# Side-chain swaps in a minibinder against a VCBS repeat-containing protein

The target is a bacterial VCBS repeat-containing protein.

Target sequence: MDEVVWAQQKDITSHLGSEHREVVEQWLASSKLALRVATTIADNSNKEGLAITRKERGKGYHPYYAVGDFNGDRKQDFAIALISNRKRKEPFAIAIFNGPVSKNSVPAYFAEGWDLSDGGLFGDKAGVMAGPFESDNCVILRKRGKKYVMKDCLEE

Starting binder: LPPFIDYQLPAFRFVLKDLPRRGIRISKEERRRIARVIEDLADIDSEDEADAYLLRQLQEILGDRADRVAEAFAAWRAERARARQ

Predicted complex (target, then binder):
């Protein structure tokens, strides 16, 4: 079996932790949003920026999947980028799930209308940063009370 | 139904993409002030109230460009209304 066929047959959710994959698949099925999980190979057009980002953040960096404690409760949360096959303009969406997750979990944050083709998500202690690689034109999704609010990266 | 922030992302796109595309320059200091305005949108539950608040604040911050901002804002609102149909 050649490497190209092998790579094309990989599950598009194989990069997700198994519990997170189950949550996302259940939520997408029940929500009927016509979105799929975004993947690096199919959906990222900035391979040079990705390579630089991986030098800084490690080889395991995934632009469309971030794991961490985004809301300060010391439980593992995750963020995922999704994409529409139908829209050509700003086709991405971001969902953030607070932990602990179960198969009936729904996002604590969800918004469509993102363009992440040349960038990705970055998780850290302060929340989820999203935007183009190598750019200060990004935003931070940070928990405030029971919801996530969006802040300009320039303020940090 | 998932909770999410309804108005912040469109507002960031308008300020960071639409205004420059229309020739309306925003300084770094103006961007910082506007970012605080957009953060406050998280507490507004009505689209009409959010639009009114955002426009008023943008005109105050961008004073010498206020009329041009209002024209751009009206066009942006019209685009959003068409997209809902």

All structures here are predicted, and every binding outcome is computed from their interfaces rather than measured.

## Step 1: p.Gln8Tyr

Suppose p.Gln8Tyr enters the binder's first helix. What happens to binding?

Result: It is predicted to weaken sharply, so the starting design remains the incumbent. Binder Gln8 rests against target Met150 and hydrogen-bonds to its backbone. With tyrosine, no reliable complex emerges. A rigid ring probably cannot reproduce the bond made by glutamine's slim, flexible side chain.

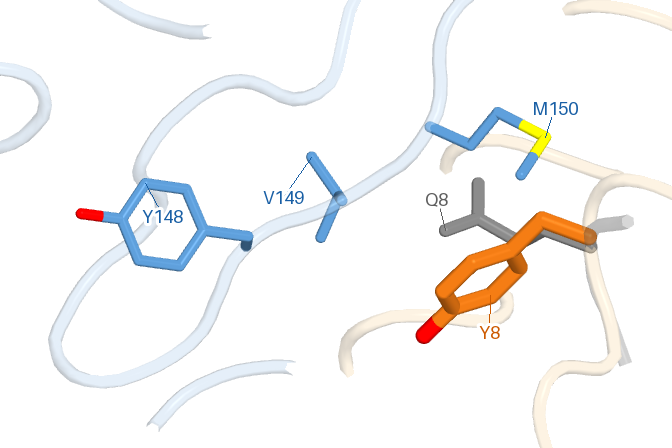
Binder p.Gln8Tyr beside target Tyr148, Val149 and Met150, with the old side chain gray, the new one orange and target residues blue. Only one of the repeated predictions is pictured each time, with dashes for its possible hydrogen bonds; the text follows the consensus of the predictions, so the two can differ.

## Step 2: p.Phe12Trp

Is there any binding benefit from p.Phe12Trp, further along that helix?

Result: Yes, a predicted benefit, and this becomes the incumbent. Binder Phe12 lies against target Val139, Met150, Lys151 and Asp152. Tryptophan gives up Lys151, keeps the rest and hydrogen-bonds to the Met150 backbone. Its broader ring and NH donor seem to suit this partly greasy, partly polar patch, although neighboring contacts also shift.

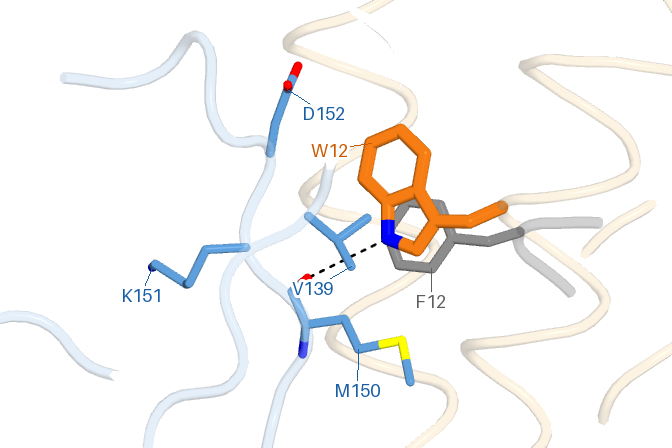
Binder p.Phe12Trp with target Val139, Met150, Lys151 and Asp152.

## Step 3: p.Phe4Val and p.Pro10Ala

Could p.Phe4Val in the opening loop, with p.Pro10Ala in the first helix, give a tighter hold?

Result: Yes, the modelled hold is tighter, and both swaps carry forward. Binder Phe4 covers target Ala108, Tyr109 and Phe110. Valine retains only Phe110, but its backbone now hydrogen-bonds with target Glu112, while binder Asp6 settles against Tyr109. Binder Trp12 loses its hydrogen bond to target Met150.

Position 10 has no lasting target contact either way. Valine may let the loop approach the target's strand, and alanine may steady the helix, but neither can be credited alone.

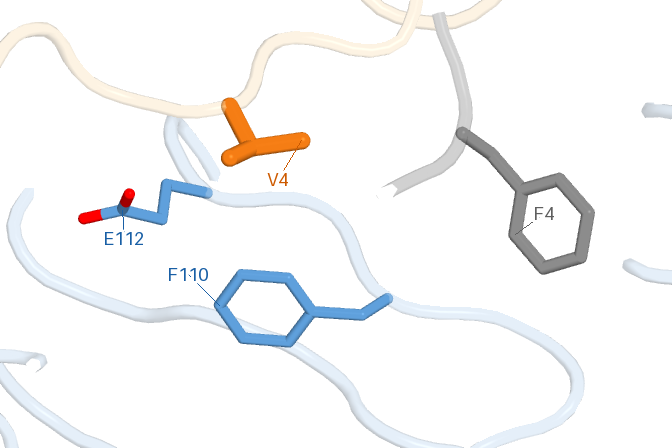
Binder p.Phe4Val with target Phe110 and Glu112, the old binder laid onto the new pose.

## Step 4: p.Glu39Lys

If p.Glu39Lys goes into the second helix, is the complex more or less stable?

Result: More stable, by prediction, giving a new incumbent. Binder Glu39 forms a salt bridge with target Lys151 but sits near the like-charged Glu155. Lysine only grazes target Met150 and Glu155, so relief of repulsion may outweigh the lost bridge. Binder Trp12 also gains contact with target Asn137 and Cys138 and a hydrogen bond to Asp152.

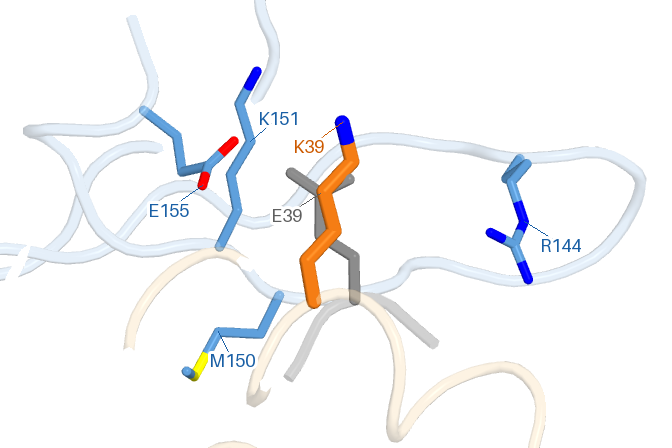
Binder p.Glu39Lys with target Arg144, Met150, Lys151 and Glu155.

## Step 5: p.Trp12Leu

Tell me, does the p.Trp12Leu variant gain or lose affinity?

Result: It loses much of its predicted affinity, and the incumbent stays. Binder Trp12 spans target Asn137, Cys138, Val139, Met150 and Asp152, whereas leucine reaches only Met150 and has no side-chain donor. Binder Arg31 also lets go of target Asp136. Hydrophobicity alone appears insufficient here.

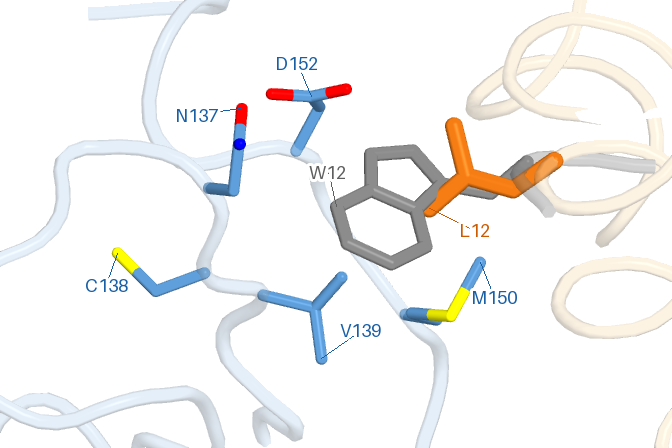
Binder p.Trp12Leu with target Asn137, Cys138, Val139, Met150 and Asp152.

## Step 6: p.Ala35His

Assuming the p.Ala35His variant is built, does it beat the incumbent at binding?

Result: Probably not; it is predicted to fall far short. Binder Ala35 tucks its methyl group against target Asp152 and Glu155. Histidine yields no trustworthy pose, perhaps because its ring crowds the second helix away from the target.

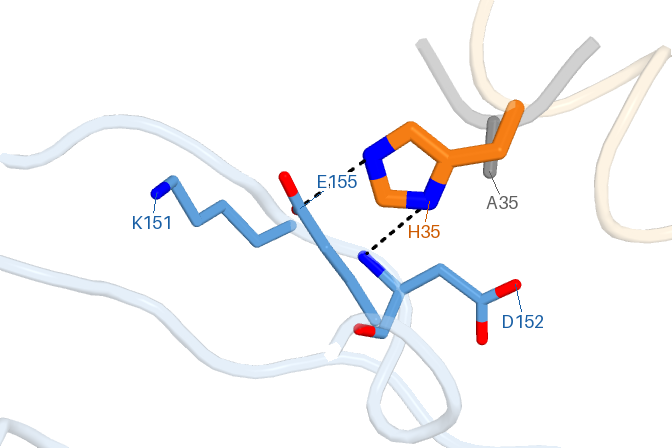
Binder p.Ala35His with target Lys151, Asp152 and Glu155.

## Step 7: p.Arg32Gly

Suppose p.Arg32Gly is introduced into the second helix. What becomes of binding?

Result: It is expected to weaken greatly, and the swap is dropped. Binder Arg32 merely brushes target Leu154 and Glu155, and glycine makes no lasting contact, which hardly explains so large a fall. Glycine may loosen the helix, or removing positive charge near an acidic surface may hurt. Binder Trp12 also slips off target Asn137, Cys138 and Val139.

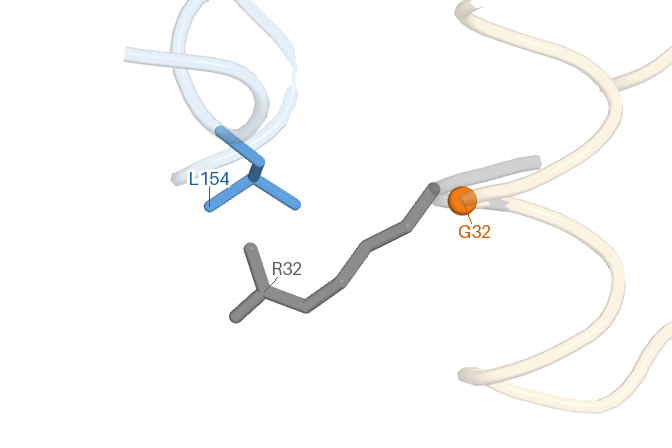
Binder p.Arg32Gly near target Leu154.

## Step 8: p.Leu9Arg and p.Trp12Leu

Any binding benefit from pairing p.Leu9Arg with p.Trp12Leu?

Result: None. The pair is a large predicted liability and is set aside. Binder Leu9 sits against target Trp114 and Met150, with Trp12 sharing Met150. The variant cannot be docked with confidence. A charge seems ill-suited to this greasy patch, but p.Trp12Leu is already damaging alone, so arginine's share is unknown.

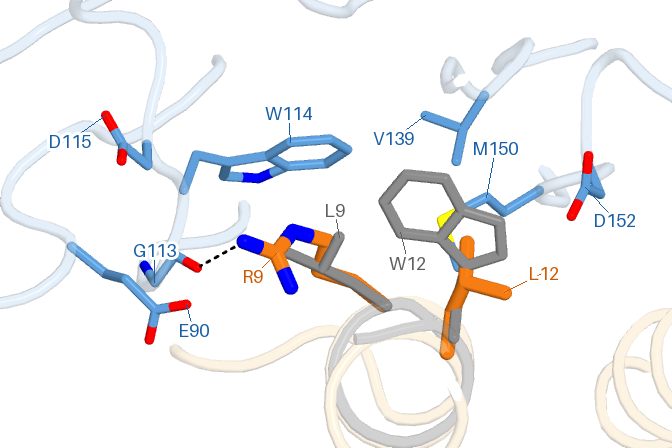
Binder p.Leu9Arg and p.Trp12Leu with target residues including Trp114, Val139, Met150 and Asp152.

## Step 9: p.Arg31Asn

Could p.Arg31Asn, in the second helix, tighten the binder's hold?

Result: No, the computed hold is far looser, and the incumbent stands. Binder Arg31 forms salt bridges with target Asp136 and Asp152, hydrogen-bonds to Asn137 and the Asp136 backbone, and leans on Leu154. Asparagine, short and neutral, keeps none of this. Binder Trp12 also loses target Asn137, Cys138 and Val139, suggesting that arginine helps seat the tryptophan.

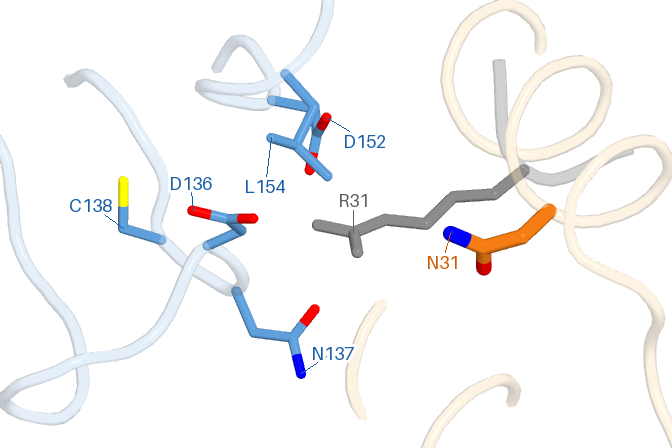
Binder p.Arg31Asn with target Asp136, Asn137, Cys138, Asp152 and Leu154.

## Step 10: p.Arg13Tyr and p.Arg31Glu

If p.Arg13Tyr and p.Arg31Glu go in together, is the complex more or less stable?

Result: Less stable in the prediction, so neither is kept. Binder Arg13 forms a salt bridge with target Glu90. Tyrosine instead lies against Glu90, Trp114 and Asp115 and hydrogen-bonds to the Asp115 backbone, while binder Lys17 pairs with both acids.

Binder Glu31 brings negative charge toward the target's aspartates and, of arginine's partners, only skims Asn137. The fall is milder than with p.Arg31Asn, so the contacts around Tyr13 may compensate, but tyrosine is not tested alone.

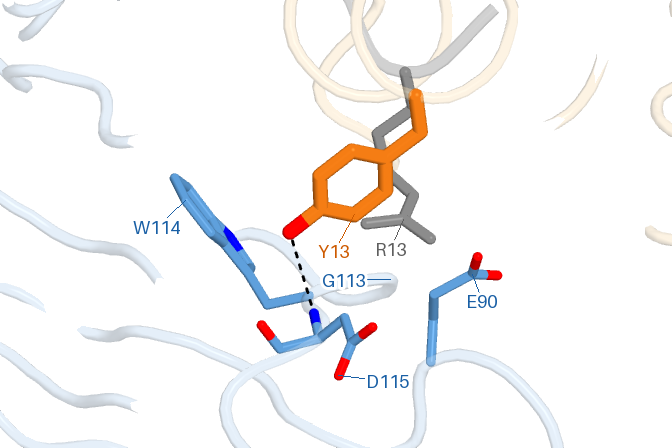
Binder p.Arg13Tyr with target Glu90, Gly113, Trp114 and Asp115.

## Step 11: p.Asp6Glu and p.Arg31Ala

Tell me whether p.Asp6Glu with p.Arg31Ala gains or loses affinity.

Result: Predicted affinity drops steeply, leaving the incumbent in place. Binder Asp6, in the opening loop, touches and hydrogen-bonds to target Tyr109. Glutamate lengthens that side chain, while alanine removes the group that bridges target Asp136 and Asp152. No dependable pose remains. Losing arginine could be explanation enough, so glutamate's effect is unresolved.

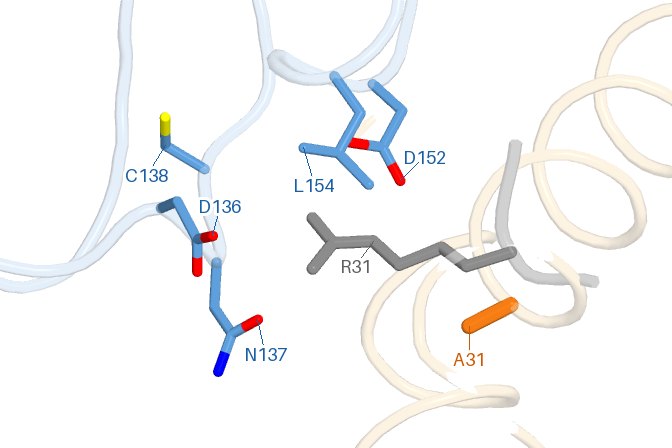
Binder p.Arg31Ala with target Asp136, Asn137, Cys138, Asp152 and Leu154, the variant laid onto the earlier design's pose.

## Step 12: p.Arg31Ile

Would a binder carrying p.Arg31Ile outdo the incumbent?

Result: Probably not; its modelled binding is far poorer. Isoleucine might in principle replace binder Arg31's contact with target Leu154, but it offers neither charge nor side-chain hydrogen bonds to Asp136, Asn137 and Asp152. No convincing complex forms, consistent with a site that needs polar partners.

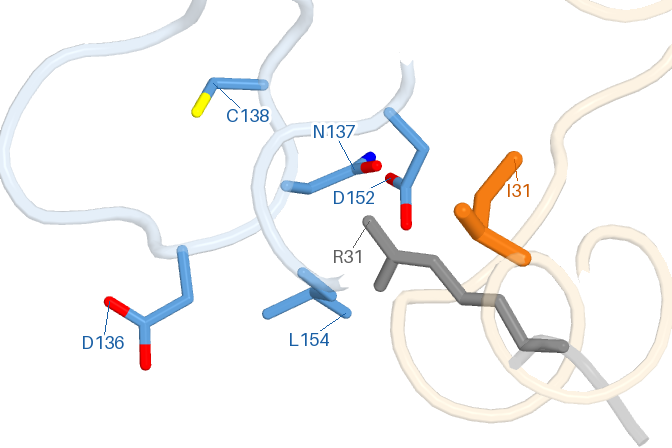
Binder p.Arg31Ile with target Asp136, Asn137, Cys138, Asp152 and Leu154.

## Step 13: p.Ala35Ser

Suppose the binder takes p.Ala35Ser. How does binding respond?

Result: Little change is predicted, and the incumbent keeps alanine. Binder Ser35 still touches target Asp152 but loses Glu155, and its hydroxyl finds no hydrogen bond to the target. The backbone of binder Ala42 regains an earlier bond to target Lys147. Set beside histidine, serine suggests that small size matters more than polarity here.

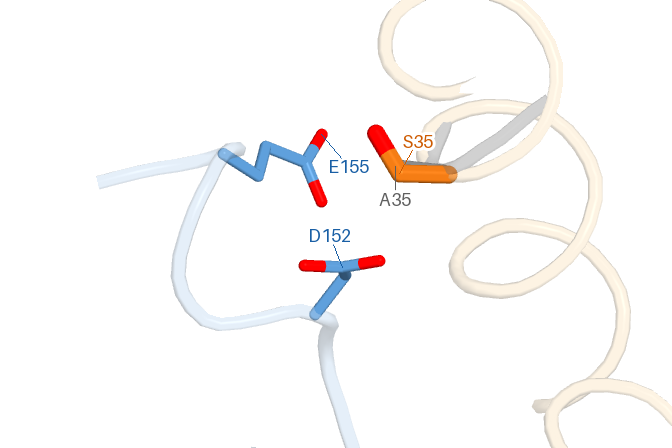
Binder p.Ala35Ser with target Asp152 and Glu155.

## Step 14: p.Lys28Arg

Does p.Lys28Arg, early in the second helix, bring any binding benefit?

Result: No predicted benefit and no harm, so lysine stays. Binder Arg28 preserves lysine's contact with target Leu154 and adds a salt bridge to Asp136. That bridge may be worth little because binder Arg31 already pairs with the same aspartate.

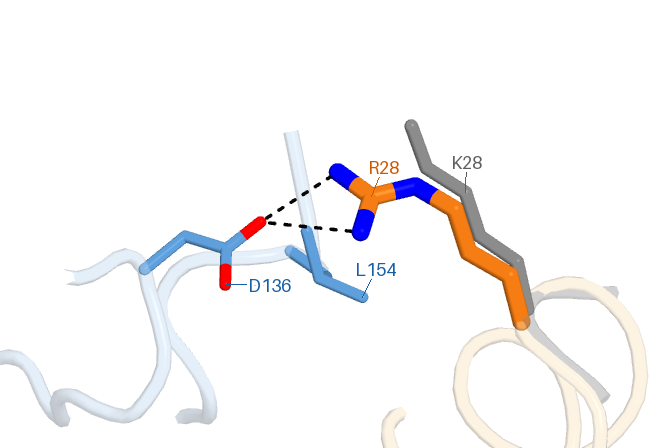
Binder p.Lys28Arg with target Asp136 and Leu154.

## Step 15: p.Arg31Met and p.Ala35Leu

Could p.Arg31Met and p.Ala35Leu together grip the target more tightly?

Result: No, the predicted grip is much looser, and both are discarded. Binder Met31 is long but uncharged, and holds none of arginine's target contacts. Binder Leu35 touches target Asp152 and Glu155, as alanine does. The vanished salt bridges are the likelier cause, though leucine's bulk may contribute.

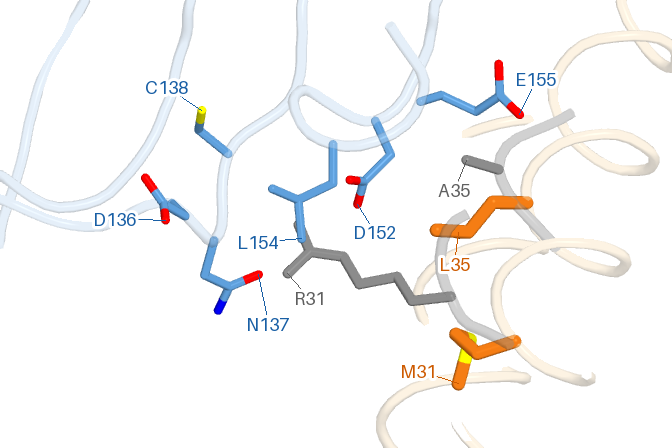
Binder p.Arg31Met and p.Ala35Leu with target Asp136, Asn137, Cys138, Asp152, Leu154 and Glu155.

## Step 16: p.Arg31Gln

With p.Arg31Gln in the binder, is the complex more or less stable?

Result: Far less stable, as computed, and the incumbent remains. Glutamine can donate hydrogen bonds, but it cannot replace binder Arg31's salt bridges to target Asp136 and Asp152, and no credible pose is found. Reach and positive charge together seem to be what this site rewards.

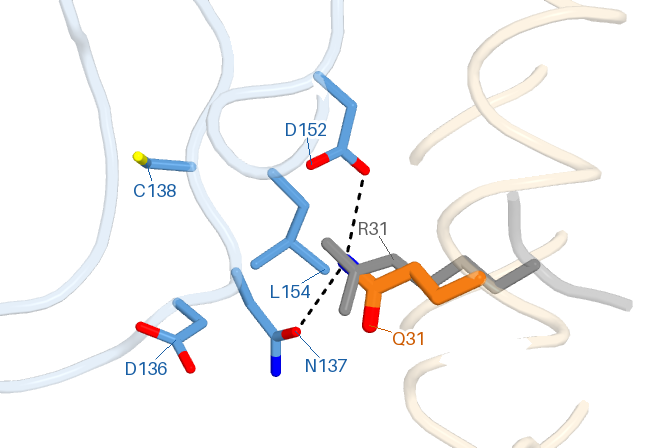
Binder p.Arg31Gln with target Asp136, Asn137, Cys138, Asp152 and Leu154.

## The best design

The overall best is the incumbent from step 4, carrying p.Phe4Val, p.Pro10Ala, p.Phe12Trp and p.Glu39Lys. Its interface is modelled with confidence, and its predicted binding far exceeds the starting design's.

Final binder: LPPVIDYQLAAWRFVLKDLPRRGIRISKEERRRIARVIKDLADIDSEDEADAYLLRQLQEILGDRADRVAEAFAAWRAERARARQ

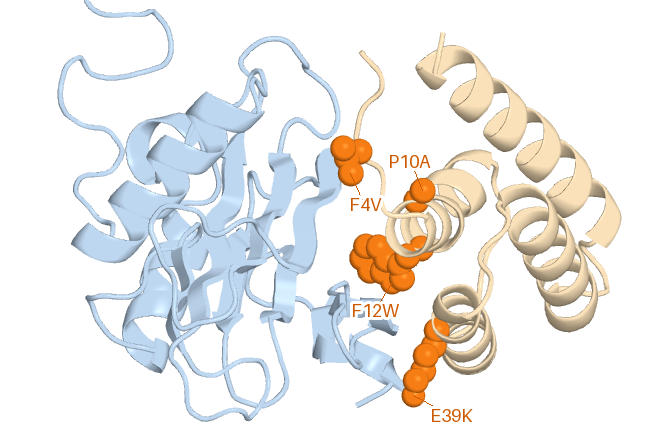
The whole final complex, with the target pale blue, the binder pale orange and side chains that differ from the start as orange spheres.

## What this target wants

The predictions favor an interface built around two binder residues. Trp12 spreads a broad ring across target Val139 and Met150 and donates a hydrogen bond to Asp152. Arg31 supplies a long, positive side chain between target Asp136 and Asp152. Every variant lacking it fares worse, though lysine is untested there.

Around these, the models favor glutamine at binder position 8 for the target Met150 backbone, a small residue at 35, lysine over glutamate at 39, and either lysine or arginine at 28. Val4 and Ala10 are favored as a pair, with the loop backbone bonded to target Glu112. The best model also retains binder Leu9 against target Trp114 and Met150, Asp6 at Tyr109, and salt bridges from binder Arg13 and Asp43 to target Glu90 and Arg144 respectively, although no step isolates their value.

The predictions argue against tyrosine at binder position 8, leucine at 12, neutral or acidic residues at 31, histidine at 35, and glycine at 32, even though that position scarcely meets the target.